Q: The target is an anti-sigma factor antagonist from Geodermatophilaceae: MQFDVERTTVLGRPALTVRGELDIATAPHLAEAFESQLSQQPQCLVVDLTDTTFMDSSGARQLARIARRAAADGVSLEVVCPSANRPVRLVVDLLDLRALVPIVESPSLTDDEVGP

The starting antibody Fv, numbered sequentially along each chain, is: VH: EVQLLESGGGLVQPGGSLRLSCAASGFTFSDYIMSWVRQAPGKGLEWVSSIYILGAVAYYADSVKGRFTISRDNSKNTLYLQMNSLRAEDTAVYYCAREINISDDSPENIPVWGQGTTVTVSS VL: QAVLTQPASLSASPGASASLTCTLRSGINVGSYHIYWYQQKPGSPPQYLLRYLSDEFKQQGSGVPSRFSGSKDASANAGILLISGLQSEDEADYYCMINDNMARVFGGGTKLTVL

Predicted structure:
Amino acid sequence: MQFDVERTTVLGRPALTVRGELDIATAPHLAEAFESQLSQQPQCLVVDLTDTTFMDSSGARQLARIARRAAADGVSLEVVCPSANRPVRLVVDLLDLRALVPIVESPSLTDDEVGP
Amino acid sequence: EVQLLESGGGLVQPGGSLRLSCAASGFTFSDYIMSWVRQAPGKGLEWVSSIYILGAVAYYADSVKGRFTISRDNSKNTLYLQMNSLRAEDTAVYYCAREINISDDSPENIPVWGQGTTVTVSS
Amino acid sequence: QAVLTQPASLSASPGASASLTCTLRSGINVGSYHIYWYQQKPGSPPQYLLRYLSDEFKQQGSGVPSRFSGSKDASANAGILLISGLQSEDEADYYCMINDNMARVFGGGTKLTVL
């Protein structure tokens, strides 16, 4: 599967959708996309791993760097990793990555989200 | 061998300030995330704040955001907590704690706590 | 809506076993978390006992007797600290903790009374 990081919107928030394998060879592409998003000075950002097929320790370190940078810049971050994404979720759990990265099951609703 | 020694506690009036220090020895201080955890009299443990290894990034409990500032000086092996706008509910024993290094699988890589320093906020 | 819930007290006889539970709120799953356990005796700081993710990914604290062990009850969404062969010195407060989106979240603690 070809690796890709796409600029998307998730529930009204800017997002980076990560597809394919997030590893030592591909983590720099996520880093570059993240820096590009930060240049827009967002209030919030989502990194969506729903379609990420694999992650290793290099990918996990890149997520930790992203979280550290978002906190330093005052950017509210969510990293979406559904429990259904077993390969990636295993690494998140094994490394206790929630100590460093705000991992959520699904995107949080915004205040502007209005039901019928 | 690993030792954490807190100091700087005392009696202070509401609205006052205190600065806590934690002297660390017996380990490579700059390799570890450090934290403050407090315990009010007769109550449980409450996380206050954690600070990353370089000191540029910190996280706070909602109850202390905007009032407390965690910092570290890696050249002095010292962790700090600056507490401003103190309230009666901040009365507690404050513990300095070393968190695990999740990249390290050695048996010495365990959480370690200091003896605590007491802060009393009272008129 | 506490993130971690522990019973306030538990009593057990010397030589018996005690199971201390740490129940996670709905919306998060115990299988995804390292559960950290701490013992605190009166007048002393907490001391690390162990952490448990699974039988393959766990750590016993330095000097902690093997009669202390961790496990999980998935159907109850709970971490478990098992203390076998209870001794009078095991009388203490016990806290669980998890890392939850950079927050370090403690349970309310269980006071274990031996006899």
């Amino acid at each position: 599967m070809q690796f890709d990081v796409e600029r998307t919107t998730v529930l009204g928030r800017p997002a980076l959708t990560v597809r394919g394998e997030l590893d030592i060879a591909t983590a720099p592409h996520l880093a570059e996309a993240f820096e590009s998003q930060l240049s827009q000075q967002p209030q919030c950002l989502v990194v969506d791993l729903t379609d990420t097929t694999f992650m290793d320790s290099s990918g996990a370190r890149q997520l930790a760097r992203i979280a550290r940078r978002a906190a330093a810049d005052g950017v509210s971050l969510e990293v979406v990793c559904p429990s259904a994404n077993r390969p990636v979720r295993l690494v998140v759990d094994l490394l206790d990555l929630r100590a460093l990265v705000p991992i959520v099951e699904s995107p949080s609703l915004t205040d502007d989200e209005v039901g019928p | 061998e690993v030792q954490l020694l807190e100091s700087g506690g005392g009696l202070v009036q509401p609205g006052g300030s205190l600065r806590l220090s934690c002297a660390a020895s017996g380990f490579t201080f700059s390799d570890y995330i450090m934290s403050w955890v407090r315990q009010a009299p007769g109550k449980g443990l409450e996380w206050v704040s954690s600070i990353y290894i370089l000191g540029a990034v910190a996280y706070y409990a909602d109850s202390v955001k905007g009032r407390f500032t965690i910092s570290r000086d890696n050249s002095k092996n010292t962790l700090y907590l600056q507490m401003n706008s103190l309230r009666a509910e901040d009365t507690a024993v404050y513990y300095c704690a070393r968190e695990i290094n999740i990249s390290d699988d050695s048996p010495e890589n365990i959480p370690v706590w200091g003896q605590g320093t007491t802060v009393t906020v009272s008129s | 809506q506490a993130v971690l819930t522990q019973p306030a007290s538990l009593s057990a006889s010397p030589g018996a076993s005690a199971s201390l539970t740490c129940t996670l709120r709905s919306g998060i799953n115990v299988g995804s978390y390292h559960i950290y356990w701490y013992q605190q005796k009166p007048g002393s700081p907490p001391q690390y006992l162990l952490r448990y993710l699974s039988d393959e990914f766990k750590q016993q604290g330095s000097g902690v007797p093997s009669r202390f062990s961790g496990s999980k009850d998935a159907s109850a969404n709970a971490g478990i600290l098992l203390i076998s062969g209870l001794q009078s010195e095991d009388e203490a407060d016990y806290y669980c903790m998890i890392n939850d989106n950079m927050a370090r979240v403690f349970g309310g603690g269980t006071k274990l009374t031996v006899l």

A: All structures and outcomes here are computed predictions, and none has been confirmed by experiment.

Q: What comes of the first step, aspartate in place of heavy-chain Leu54 with tyrosine in place of light-chain Phe57?

A: The pair is predicted to strengthen binding greatly and becomes the running best. Leu54 has no stable contact, whereas the aspartate grazes target Arg68, whose charge it complements. The tyrosine rests on target Leu94, as the phenylalanine does. These small changes do not fully explain so large a gain, and neither mutation can take the credit alone.

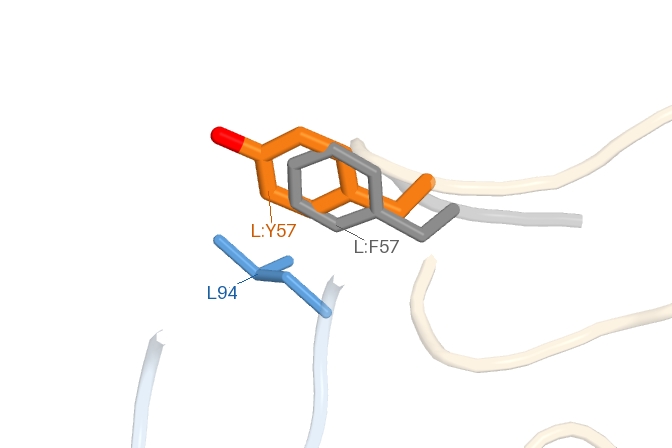
Tyrosine (orange) in place of light-chain Phe57 (gray), with target Leu94 (blue). The close-ups each come from a single predicted structure, whose polar contacts are dashed; the text counts only contacts that most of the models share.

Q: And isoleucine in place of light-chain Met102?

A: It is predicted to be harmless but no better, so methionine stays. Both residues lie against target Leu100, Val101 and Pro102 and share a backbone-to-backbone hydrogen bond with target Arg98. A new contact between heavy-chain Tyr59 and target Ala71 brings no evident benefit.

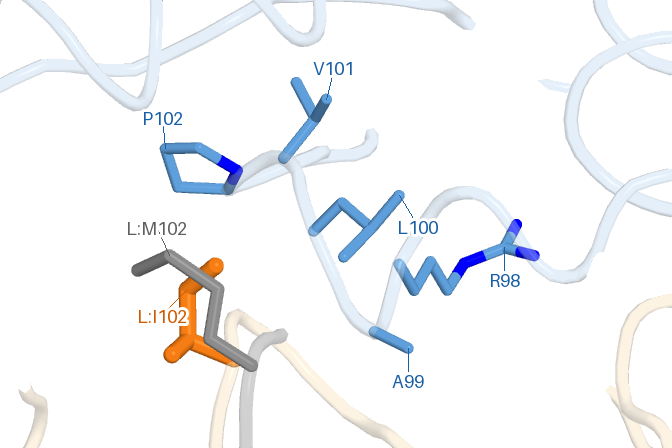
Isoleucine in place of light-chain Met102, with target Arg98 through Pro102.

Q: What about tryptophan in place of heavy-chain Val57?

A: Predicted binding hardly moves, and valine is kept. Valine touches target Arg68, Ala71 and Ala72, all helical residues, while the much larger ring settles only on Ala71.

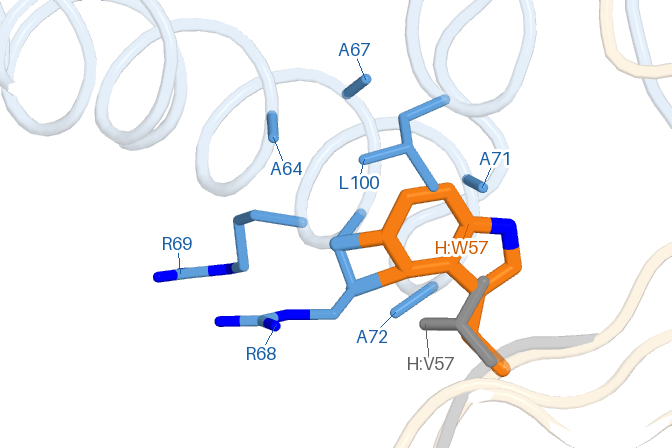
Tryptophan in place of heavy-chain Val57, with target Arg68, Ala71 and Ala72.

Q: How does the light chain take phenylalanine in place of Leu53 and tryptophan in place of Asn101?

A: This variant is a poorer predicted binder and is dropped. The phenylalanine keeps target Leu94 and adds Asp93. Asn101 only skims target Arg98 and Pro102, whereas the tryptophan bonds backbone to backbone with Arg98 and covers Val101 and Pro102. However, light-chain Met102 loses target Pro102, and heavy-chain Val57 loses target Arg68. The added bulk may displace existing contacts, though either mutation could be responsible.

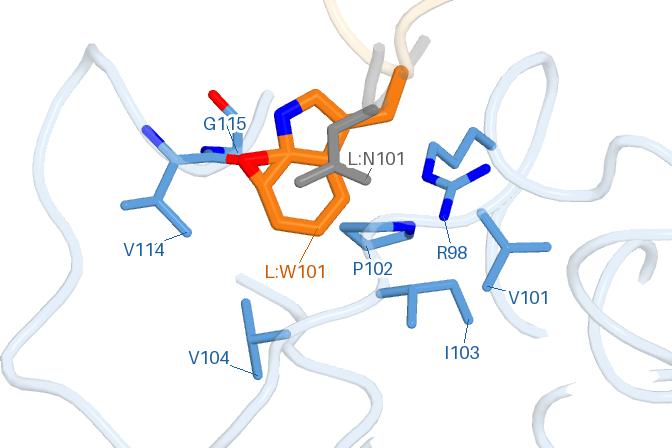
Tryptophan in place of light-chain Asn101, with target Arg98, Val101 and Pro102.

Q: What does methionine in place of light-chain His34 do?

A: The calculation is indifferent, so histidine remains. Methionine still meets target Asp96 but cannot make histidine's hydrogen bonds to the backbone of target Asp93 and Leu94. Target Asp93 also loses its bond to light-chain Ser32 and gains contact with light-chain Leu53. Those hydrogen bonds seem dispensable, or else the packing compensates.

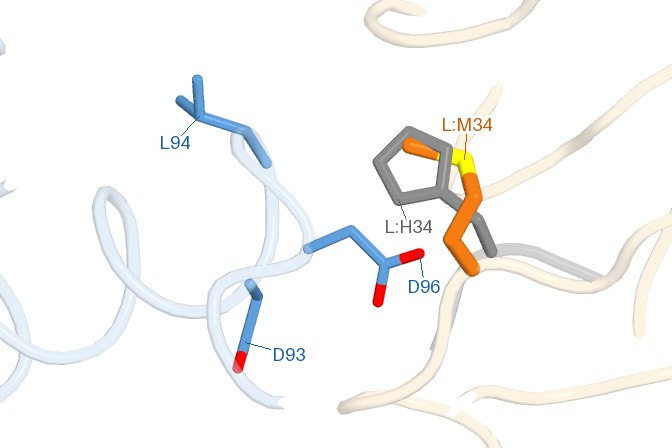
Methionine in place of light-chain His34, with target Asp93, Leu94 and Asp96.

Q: And glycine in place of light-chain Leu53?

A: That is expected to hurt badly, and leucine stays. Leucine sits against target Leu94, while glycine, lacking a side chain, makes no lasting contact. The lost hydrophobic packing is the likely cause, perhaps along with a looser loop.

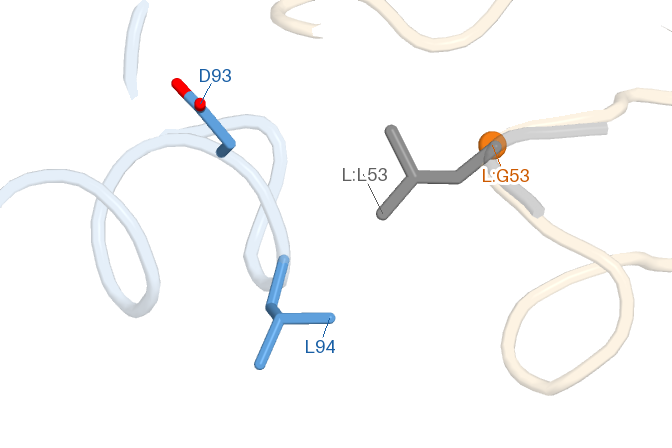
Glycine in place of light-chain Leu53, with target Asp93 and Leu94.

Q: Suppose a step combines tryptophan in place of heavy-chain Val57 with phenylalanine in place of light-chain Asn101?

A: The combination is strongly disfavored by the calculation and is discarded. The tryptophan holds target Arg68 and Ala71 but not Ala72. The phenylalanine goes well beyond asparagine's faint contacts, forming a backbone bond with target Arg98 and lying across Leu100, Val101 and Pro102. Meanwhile, light-chain Met102 loses both its Arg98 bond and its Leu100 contact. Since the tryptophan alone is neutral, suspicion falls on the phenylalanine or the pairing. Both aromatic residues tried at light-chain 101 appear to compete with Met102.

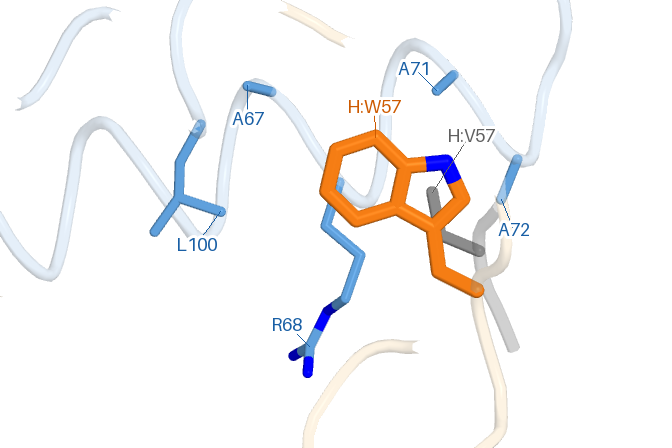
Tryptophan in place of heavy-chain Val57, with target Arg68, Ala71 and Ala72.

Q: How does tyrosine in place of light-chain Ser32 fare?

A: It is predicted to weaken binding, so serine is retained. The backbone hydrogen bond to target Arg98 survives, but serine's bond to target Asp93 gives way to ring contacts with target Ser83 and Arg89. A small polar residue may simply fit this charged patch better.

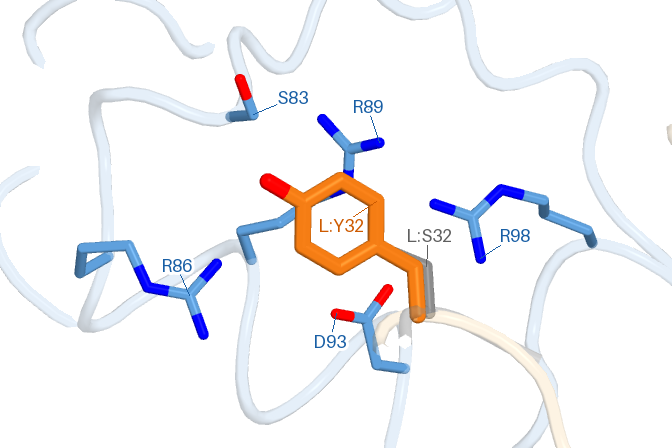
Tyrosine in place of light-chain Ser32, with target Ser83, Arg89, Asp93 and Arg98.

Q: What about lysine in place of Ser32 and tyrosine in place of Arg104, both in the light chain?

A: The result is a far poorer predicted binder and is set aside. In the running best, Ser32 bonds to target Asp93 and Arg98, and Arg104 touches target Ala99 and bonds to its backbone. The variant cannot be placed reliably on the target, so its contacts offer no explanation, and the blame cannot be divided.

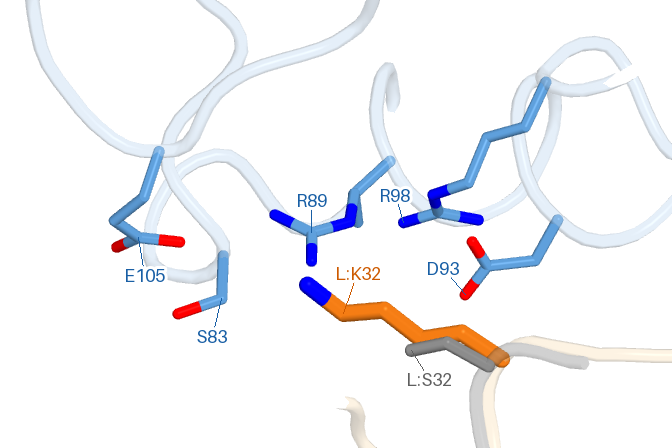
Lysine in place of light-chain Ser32, overlaid on the earlier design's pose, with target Arg89, Asp93 and Arg98.

Q: And tyrosine in place of heavy-chain Asp54 with arginine in place of light-chain Asp100?

A: Together they are expected to hurt, and neither is kept. The tyrosine loses aspartate's slight contact with target Arg68, while the arginine just brushes target Arg98, as Asp100 does. Heavy-chain Ile102 gains target Asp96. Removing negative charges near target arginines while adding a positive one may be costly, but the two effects are not separated.

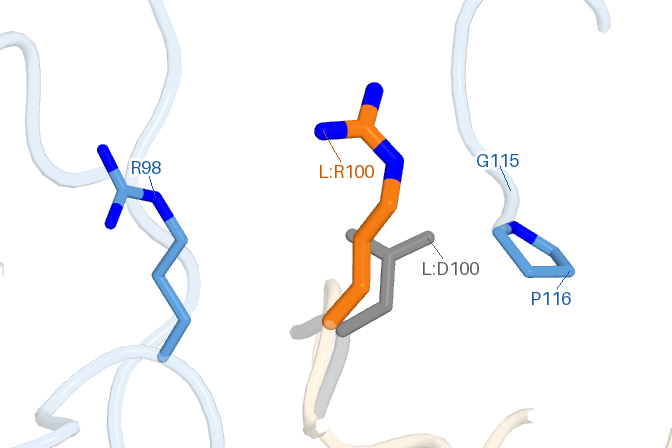
Arginine in place of light-chain Asp100, with target Arg98, Gly115 and Pro116.

Q: What happens with histidine in place of light-chain Asp100?

A: This mutation is predicted to be helpful and joins the running best. Histidine, like aspartate, scarcely reaches target Arg98. Elsewhere, heavy-chain Val57 loses target Ala72, and light-chain Ser32 loses its bond to target Asp93. The contacts do not explain the gain, though a negative charge here is apparently unnecessary.

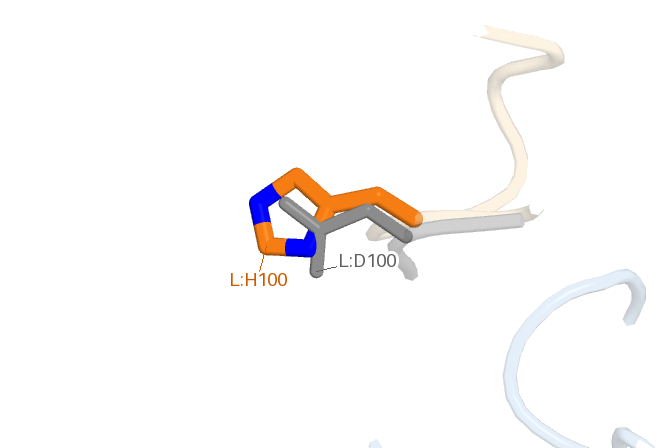
Histidine in place of light-chain Asp100, with no target residue near enough to draw.

Q: On this background, what does isoleucine in place of light-chain Met102 do?

A: Again it is predicted to be neutral, and methionine stays. Isoleucine keeps the backbone bond to target Arg98 and the contacts with Leu100 and Val101, but gives up Ala99 and Pro102. The two contacts lost in the previous step return, which may offset that.

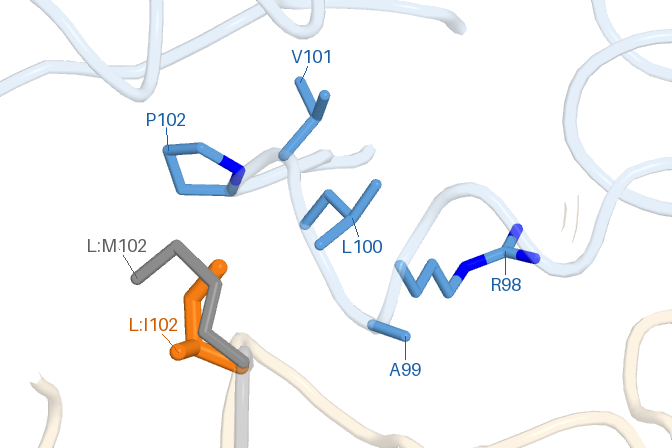
Isoleucine in place of light-chain Met102, with target Arg98 through Pro102.

Q: How about methionine in place of light-chain Tyr57?

A: The calculation disfavors it, so tyrosine remains. Methionine still touches target Leu94 and also reaches Asp93, but light-chain His34 loses its bond to the Leu94 backbone. A rigid ring may support this patch better than a flexible chain.

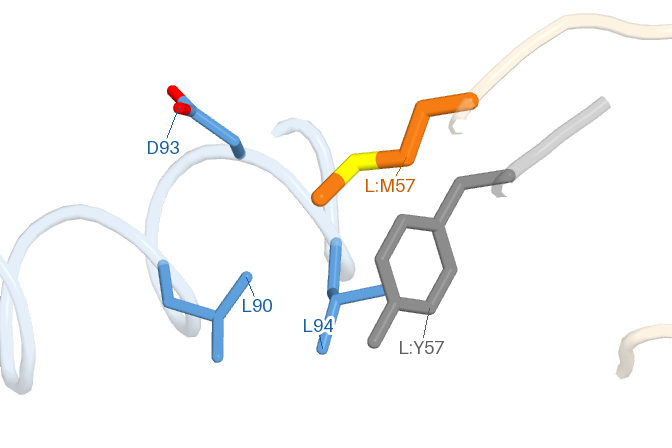
Methionine in place of light-chain Tyr57, with target Leu90, Asp93 and Leu94.

Q: What of proline in place of heavy-chain Ile102 with valine in place of light-chain Met102?

A: This step is predicted to weaken binding and is not carried forward. Isoleucine presses on target Leu95, which proline hardly reaches. Valine preserves methionine's contacts except target Ala99, and heavy-chain Tyr59 gains target Ala71. Proline's reduced packing or constrained backbone is a plausible cause, but the shorter valine could also contribute.

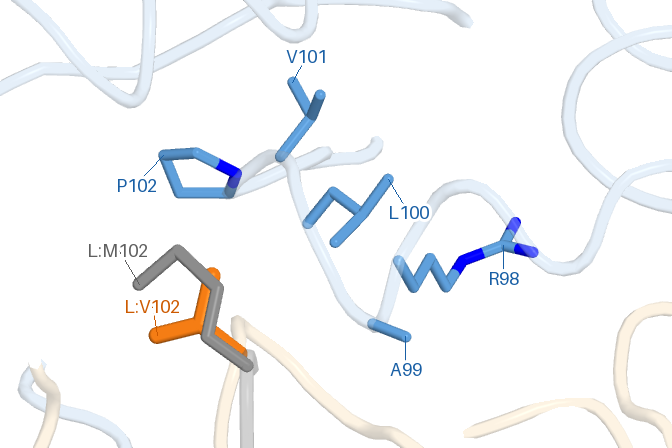
Valine in place of light-chain Met102, with target Arg98 through Pro102.

Q: And leucine in place of heavy-chain Ile33?

A: It is expected neither to help nor to hurt, leaving the running best unchanged. Both isomers make only glancing contact with target Leu100, so their shape probably matters little.

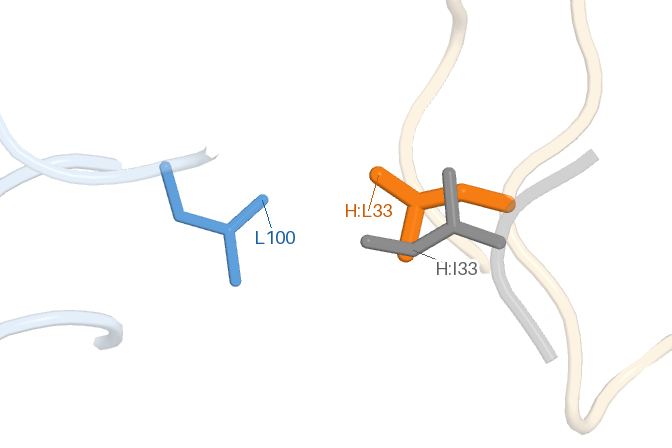
Leucine in place of heavy-chain Ile33, with target Leu100.

Q: What does phenylalanine in place of heavy-chain Ser103 give?

A: It gives a better predicted binder, which becomes the running best. Serine merely grazes target Arg61, whereas the ring nestles against target Ala60, Arg61, Ala64 and Leu95. It probably buries nonpolar helical surface that serine leaves open. Also in the heavy chain, Tyr52 gains a hydrogen bond to the backbone of target Leu100, Val57 recovers target Ala72, and Ile102 adds target Asp96.

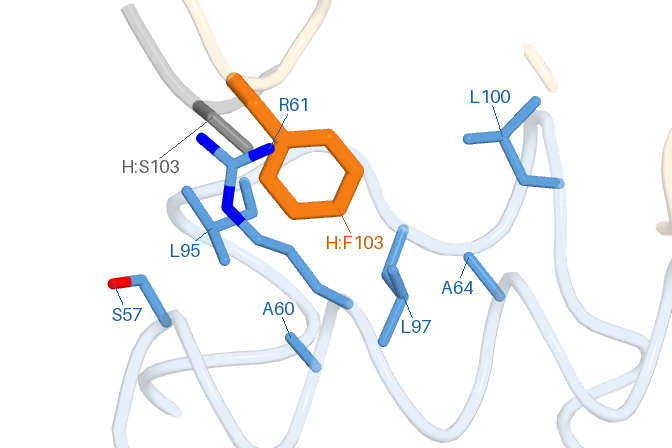
Phenylalanine in place of heavy-chain Ser103, with target Ala60, Arg61, Ala64 and Leu95.

Q: And leucine in place of light-chain Met102?

A: Predicted binding is about the same, so methionine is kept. Leucine retains the backbone bond with target Arg98 and the packing against Leu100 and Val101, losing Pro102 at no apparent cost.

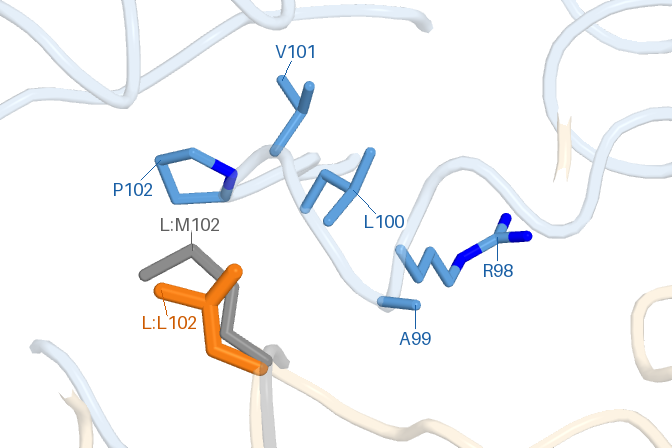
Leucine in place of light-chain Met102, with target Arg98 through Pro102.

Q: Which design ranks highest overall?

A: It carries aspartate in place of Leu54 and phenylalanine in place of Ser103 in the heavy chain, with tyrosine in place of Phe57 and histidine in place of Asp100 in the light chain. It is a far better predicted binder than the start, and its interface is modelled with confidence.

Its sequence is: VH: EVQLLESGGGLVQPGGSLRLSCAASGFTFSDYIMSWVRQAPGKGLEWVSSIYIDGAVAYYADSVKGRFTISRDNSKNTLYLQMNSLRAEDTAVYYCAREINIFDDSPENIPVWGQGTTVTVSS VL: QAVLTQPASLSASPGASASLTCTLRSGINVGSYHIYWYQQKPGSPPQYLLRYLSDEYKQQGSGVPSRFSGSKDASANAGILLISGLQSEDEADYYCMINHNMARVFGGGTKLTVL

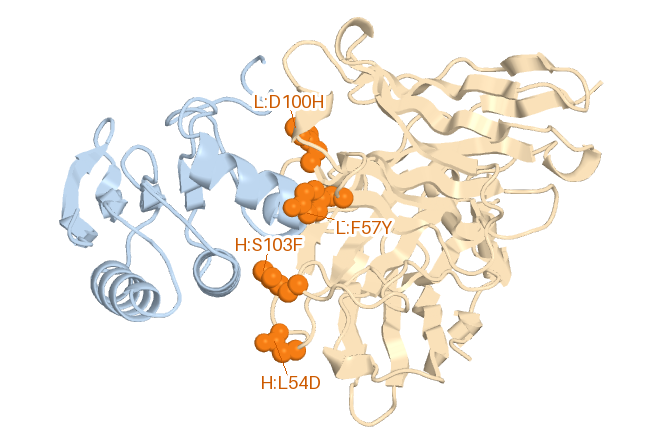
The whole final complex, with the target pale blue, the binder pale orange and the side chains that differ from the start as orange spheres.

Q: So what does this target want from a binder?

A: The predictions favor nonpolar cover for its helices. That means an aromatic ring at heavy-chain 103 against target Ala60, Arg61, Ala64 and Leu95, and leucine at light-chain 53 with tyrosine at light-chain 57 against target Leu94. The best design also keeps heavy-chain Ile102 across target Leu95, Asp96, Leu97 and Leu100, and heavy-chain Tyr52 and Val57 on target Arg68.

Along target Arg98 to Pro102, they favor a backbone hydrogen bond and a hydrophobic side chain from light-chain 102, where methionine, isoleucine and leucine serve about equally. Light-chain Tyr36 and Asn99 bond to target Asp96, and light-chain Arg104 to the backbone of target Ala99, although none of these is varied alone. At the rim, histidine is favored at light-chain 100, while aspartate at heavy-chain 54 has support only from paired mutations.

The predictions argue against removing the side chain at light-chain 53, exchanging the ring at light-chain 57 for methionine, or putting tyrosine at light-chain 32. Less certainly, because they appear only in pairs, they disfavor aromatics at light-chain 101, proline at heavy-chain 102, and lysine at light-chain 32 together with tyrosine at light-chain 104. Added bulk seems to pay where it covers open nonpolar surface and leaves neighboring contacts intact.